# Mutations in a nanobody designed against the JUNGBRUNNEN 1 NAC domain

The target was the NAC domain of the Arabidopsis thaliana transcription factor JUNGBRUNNEN 1.

Target sequence: PLPGFRFHPTDEELLGYYLRRKVENKTIKLELIKQIDIYKYDPWDLPRVSSVGEKEWYFFCMRGRKYRNSVRPNRVTGSGFWKATGIDKPVYSNLDCVGLKKSLVYYLGSAGKGTKTDWMMHEFRLPSTTKTDSPAQQAEVWTLCRIFKR

Starting nanobody, numbered sequentially: QVQLQESGGGLVQAGGSLRLSCTTSGFSIIGLRMSWFRQAPGEEREFVGAISGVDDRTDYADSVEGRFTISRDNAKNTFYLQMNSLKTEDTAVYYCARRLFGATSPSVASSYDVWGQGTQVTVSS

Folding the sequences together gives this model.
Amino acid sequence: PLPGFRFHPTDEELLGYYLRRKVENKTIKLELIKQIDIYKYDPWDLPRVSSVGEKEWYFFCMRGRKYRNSVRPNRVTGSGFWKATGIDKPVYSNLDCVGLKKSLVYYLGSAGKGTKTDWMMHEFRLPSTTKTDSPAQQAEVWTLCRIFKR
Amino acid sequence: QVQLQESGGGLVQAGGSLRLSCTTSGFSIIGLRMSWFRQAPGEEREFVGAISGVDDRTDYADSVEGRFTISRDNAKNTFYLQMNSLKTEDTAVYYCARRLFGATSPSVASSYDVWGQGTQVTVSS
């Protein structure tokens, strides 16, 4: 991007524009948000991988299931794990619900014995549909993750 | 591929009823405001009505309020226009449309980025 450029999208822009275009396979003119497997990285390594961001970093991720019949995503990294702080919350723009936002905190160590860190994630996803497996599965699989330190 | 497809149009006598369907593919209608427009020959596209994605609140053009009803079925990724007490003035091609992200004016065609191909409704006297 150009000198002086700053990338500070709102929650609704992340969902309504960036994630929706990714899911719909439309071109985003400035390929600003990389696709990665975010759980291959500890949070402190993510800033170096990002194309943009100063205090917040953004990635597209395919949200896979932990096990064949599990609905729980696997959020374990090399040094620790991400834990949700609550349920998904709707995000609105002009009286549309453009998607869902989940907040997570990173813990060092093993589940049940982890030490809370200041690393935070917002995980964004589009609302799901049950009409067909293929389009609905694509919409549910793709997420947009915003990583930051408190 | 993002698509909208209207169906249910046809020929009906004044005072009659028709139900139009808009089936969508390539995106979910959950949470999204969806709208119906219509276009008579030689005219610009005219707003008919919309349904909110959040609370199913509906808005209608004055010319159809009380006669037309919009509903949605999120599980079928489909929304509907029930047209009652039809008048010859209702003759038009009817289109369904998805709101362009960031658009704020619900009654203006330029606020919509995805359109169906349309279905003809003809009301005879």

All structures and outcomes below were computational predictions, untested by experiment.

(1) According to the model, R33G, A109P and V114E together likely enhanced binding. In CDR3, V114 had made no stable contact, whereas E114 formed a salt bridge with target K26; position 109 stayed off the interface. In CDR1, G33 kept the backbone hydrogen bond to target D96. Binder S52 now rested against target L95, and binder G53 and V54 formed backbone hydrogen bonds with it, although binder R99 lost its hydrogen bond to target N94. Removing the arginine may have let CDR2 approach, but no mutation was tested alone. This design became the baseline.

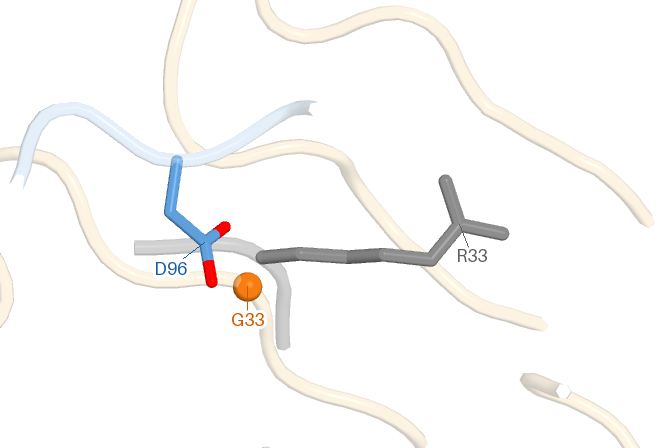
R33G beside target D96, with the old side chain in gray, the new residue in orange and the target in blue. Dashes in these pictures mark polar contacts in a single prediction; only those that persist from model to model count as bonds in the text.

(2) When D55G, D56G and V108L were introduced, the predicted verdict for binding was improvement. None of these positions contacted the target consistently before or after, so the contacts did not explain the gain. Conceivably, the glycines eased the CDR2 turn or removed unhelpful negative charge. All three mutations entered the baseline.

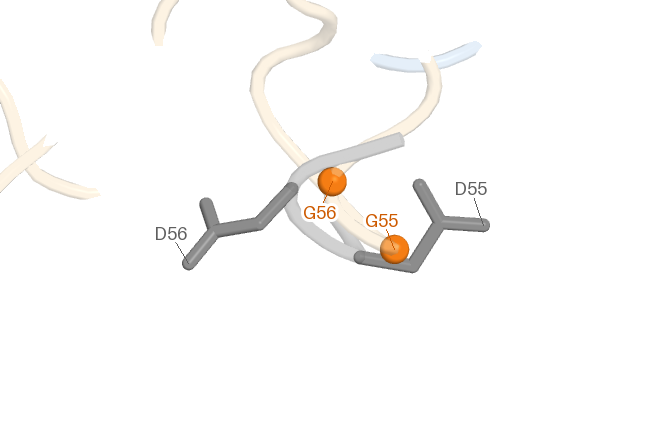
D55G and D56G, with no target residue near enough to be drawn.

(3) Owing to S28T, V54I and E114V, the modelled interaction was undermined. In CDR1, T28 touched target P127 as well as S128, and in CDR2, I54 retained the valine's contacts with target Y92, L95, D96 and C97. V114, however, could not pair with target K26, and binder D113 now lay near the similarly charged target E24. Poorer charge matching was a plausible cause, and the baseline was kept.

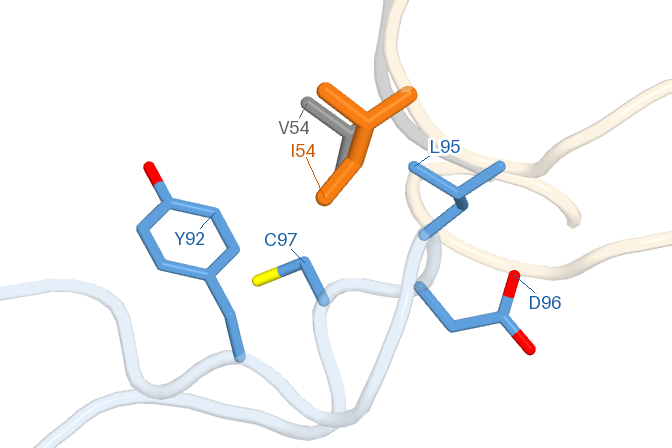
V54I among target Y92, L95, D96 and C97.

(4) Given V54I, R99L and E114V, the model expected greatly diminished binding. It could not place the nanobody reliably, so new contacts could not be assigned. Design 3 had stayed docked with V54I and E114V, which cast suspicion on R99L in CDR3. Although R99 only grazed target D96 in this baseline, leucine removed a positive charge beside that acid. The mutations were discarded.

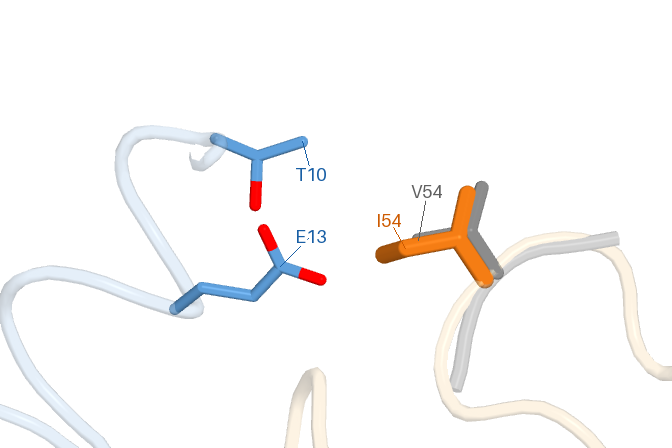
V54I with target T10 and E13, the old binder superposed on the new pose.

(5) Binding to the target was assessed for the S28H variant, which was predicted to bind slightly more strongly than the baseline. Like the serine, this CDR1 histidine lay against target S128. Its ring may have covered that loop a little better, but it gained no new partner to explain the difference. S28H was carried forward.

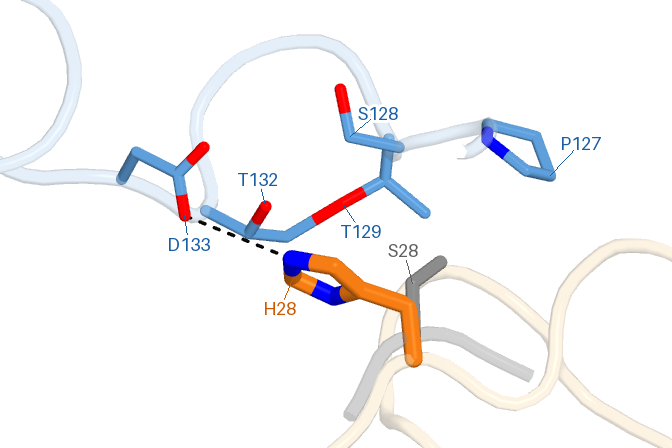
S28H near target P127, S128, T129, T132 and D133.

(6) The model indicated that H28V, G33K and V54W likely diminished binding severely. No dependable complex emerged. In the baseline, binder H28 touched target S128, while binder G33 and V54 bonded through their backbones to target D96 and L95, respectively. Lysine and tryptophan may have crowded this close approach, although the effects could not be separated. The baseline stood.

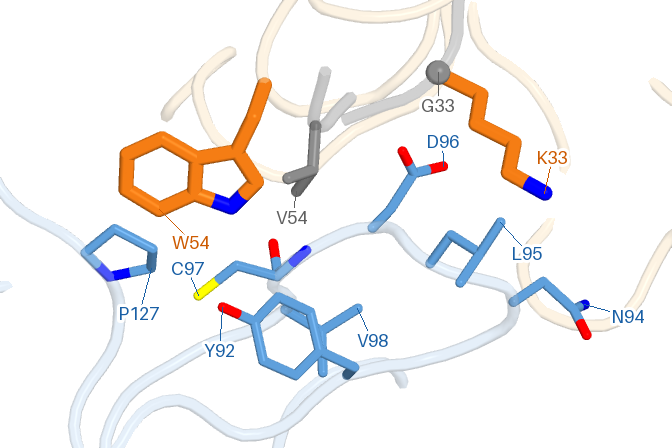
V54W and G33K with target Y92, N94 through V98, and P127.

(7) With V54I, R99L and E114V introduced again, now alongside H28, the computed verdict was severe impairment. The binding mode was once more uncertain. This baseline had salt bridges from binder R99 to target D96 and from binder E114 to target K26, and the hydrophobic replacements could supply neither. The design was rejected.

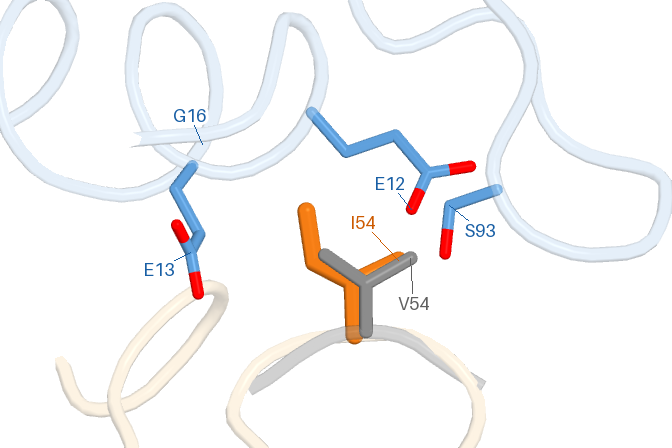
V54I with target E12, E13, G16 and S93, the old binder superposed on the new pose.

(8) As a result of G31E, R57W and R98D, the predicted interaction was greatly weakened. The model found no convincing placement. Previously, binder G31 had paired with the backbone of target C97, R57 in CDR2 had brushed target L95, and R98 in CDR3 had formed a salt bridge with target E24. Aspartate would be expected to repel that acid, and a side chain at position 31 could have obstructed the backbone pairing. None of the mutations was kept.

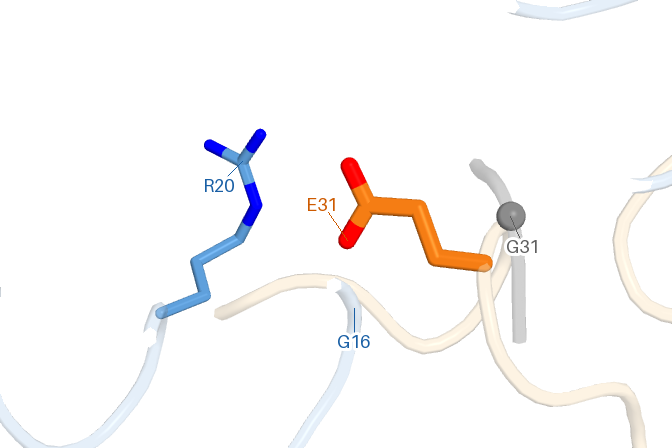
G31E with target G16 and R20, the old binder superposed on the new pose.

(9) Given G53L, R98E and A103Y, the model anticipated much poorer binding. Binder G53 had hydrogen-bonded to target L95 and D96, binder R98 had paired with target E24, and A103 in CDR3 had skimmed target N94. None of their replacements held a lasting contact. The nanobody shifted, bringing its I29 against target R21, E24 and K26, while its V2 left target E24 and its I30 left target P127 and S128. Bulk at position 53 and charge reversal at 98 were both plausible causes. The baseline was retained.

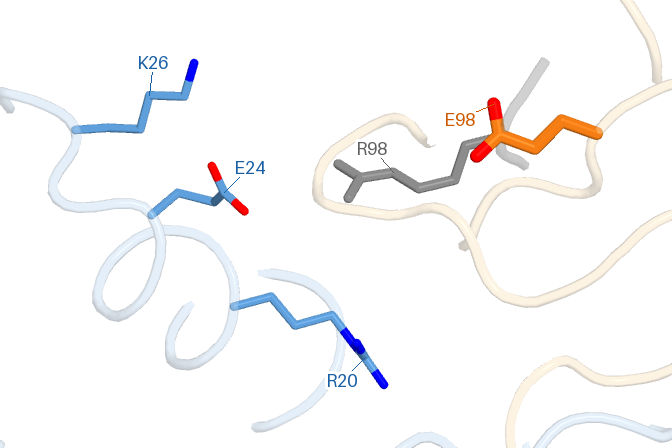
R98E near target R20, E24 and K26.

(10) The H28T, R57K and E114V variant was assessed and was predicted to bind less strongly than the baseline. Binder residue 28 moved from target S128 to T129, and binder I30 lost contact with target P127 and S128. Binder K57 met target L95 more fully than the arginine had, but the salt bridge to target K26 disappeared, as in design 3. The losses apparently outweighed that gain, and the design was set aside.

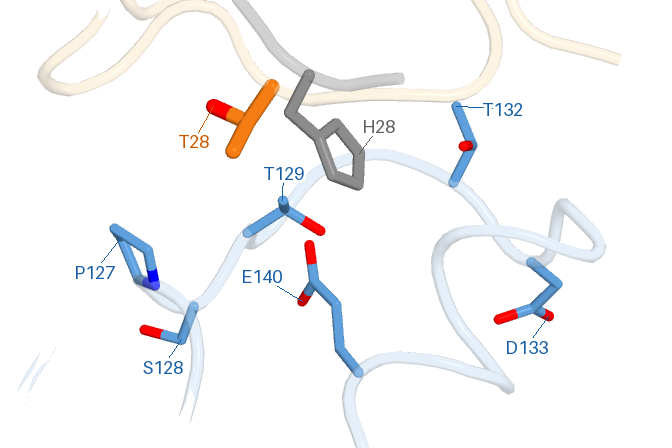
H28T near target P127, S128, T129, T132, D133 and E140.

(11) By the model's account, R99K likely had little or no effect on binding. Lysine preserved the salt bridge with target D96, suggesting that positive charge mattered more here than the shape of arginine. Binder H28 gained a hydrogen bond to target S128 and contacts with target T130 and A136, while binder I30 lost touch with target S128. The baseline kept R99.

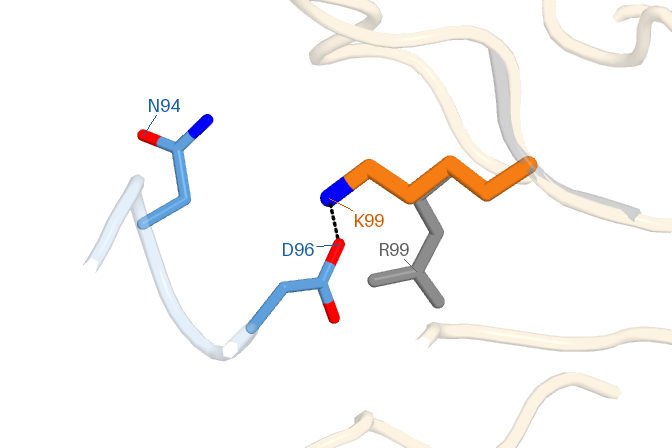
R99K beside target N94 and D96.

(12) When I30S, G31I and S52V were introduced, the predicted verdict was a large impairment. No trustworthy pose remained. Binder I30 had lain along target P127, S128 and T129, and binder S52 against target L95. Serine offered the loop less packing surface, and a branched residue at position 31 may have blocked backbone pairing with target C97. The baseline was unchanged.

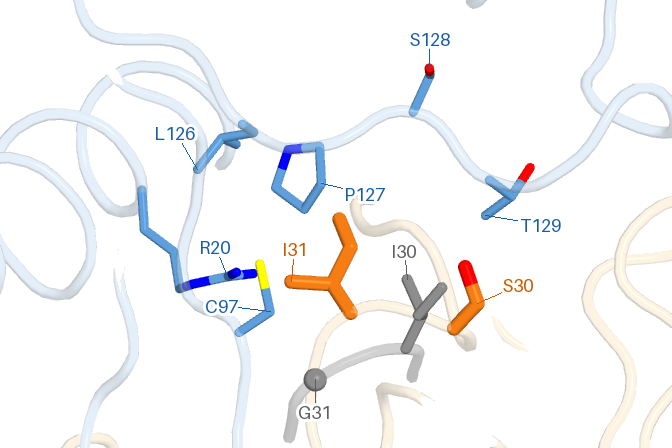
G31I and I30S with target R20, C97 and L126 through T129.

(13) Owing to G33R, V54I and E114V, the computed interaction was severely undermined. The nanobody could not be positioned with confidence. The mutations reversed the interface changes of design 1 and enlarged residue 54. Arginine at 33 had allowed docking in the starting design, so the decline probably reflected a combination of added bulk near target L95 and D96 and removal of the partner for target K26. The design was dropped.

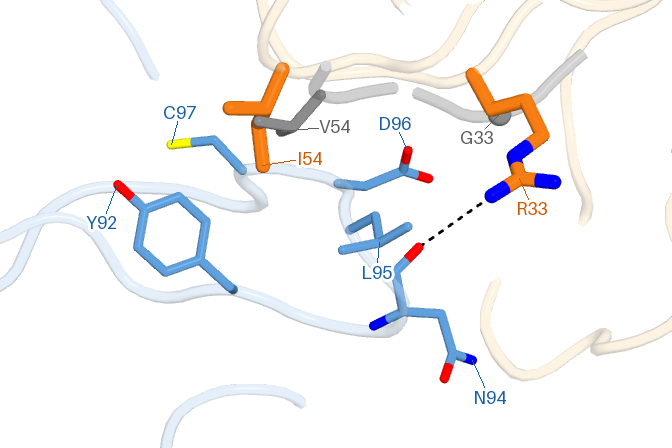
V54I and G33R with target Y92 and N94 through C97.

(14) Given G33R, V54I and R57K, the model expected diminished binding. All three positions kept their contacts, including the backbone hydrogen bond from residue 33 to target D96. Elsewhere, binder I30 lost target S128 and binder F101 lost target V98, while binder N74 gained a backbone hydrogen bond to target T129. These changes did not identify a cause. The milder decline than in design 13 was consistent with a benefit from binder E114, although position 57 also differed. The baseline stood.

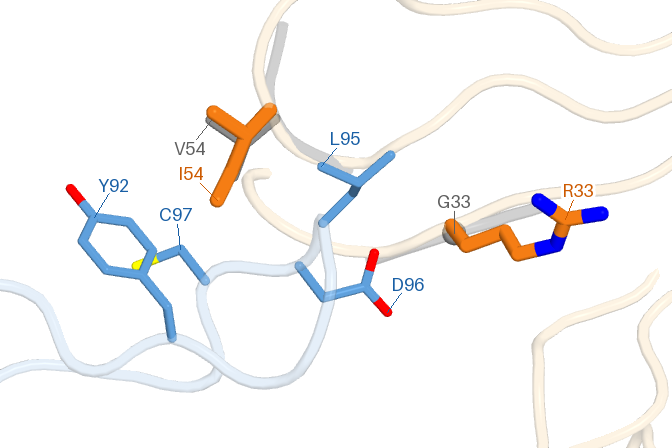
V54I and G33R with target Y92, L95, D96 and C97.

(15) Binding was assessed for the H28N, G31H and L32E variant, which was predicted to bind far less strongly than the baseline. No reliable arrangement was found. The original CDR1 residues had contacted target S128, C97 and R20, respectively. Glutamate might in principle have paired with target R20, but the pose was lost, as in every design that replaced binder G31. This implicated the loss of glycine without isolating it. The mutations were not adopted.

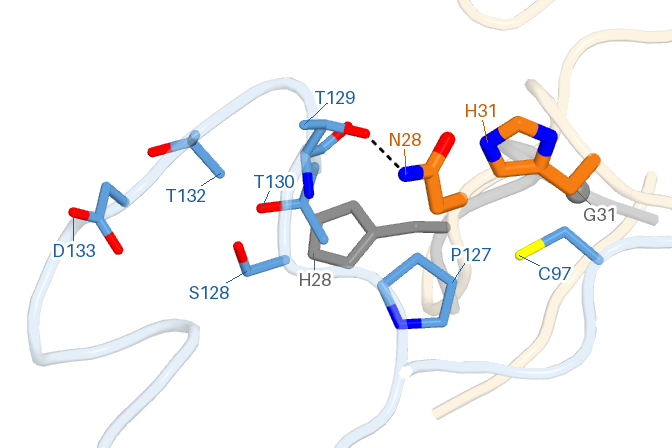
H28N and G31H with target C97, P127 through T130, T132 and D133.

The best design overall was design 5, which carried S28H, R33G, D55G, D56G, V108L, A109P and V114E. Its predicted binding was far better than that of the starting nanobody, and its interface was modelled with moderate confidence.

Final sequence: QVQLQESGGGLVQAGGSLRLSCTTSGFHIIGLGMSWFRQAPGEEREFVGAISGVGGRTDYADSVEGRFTISRDNAKNTFYLQMNSLKTEDTAVYYCARRLFGATSPSLPSSYDEWGQGTQVTVSS

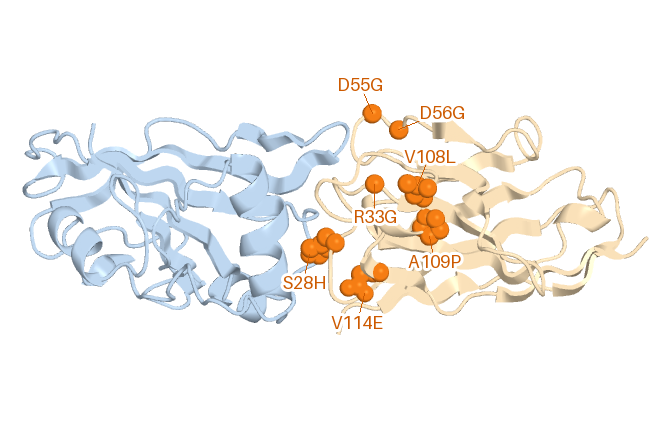
The whole final complex, with the target in pale blue, the binder in pale orange and side chains differing from the start as orange spheres.

The predictions favored a binder that brought its backbone close to target L95, D96 and C97, with glycine at binder positions 31, 33 and 53, serine at 52 and valine at 54. They also favored complementary charges in CDR3: arginine at 98 for target E24, arginine or lysine at 99 for target D96, and glutamate at 114 for target K26. Hydrophobic side chains completed the interface, with binder F101 on target E12, E13, G16, Y17 and V98, binder L32 on target R20, binder V2 on target E24, and binder I30 on the target loop from P127 to T129. Histidine at binder position 28 added a slight advantage beside that loop. The changes to avoid, inferred from combined mutations, were larger side chains at binder positions 31, 33, 53 and 54, an acid at 98, and loss of charge at 99 or 114.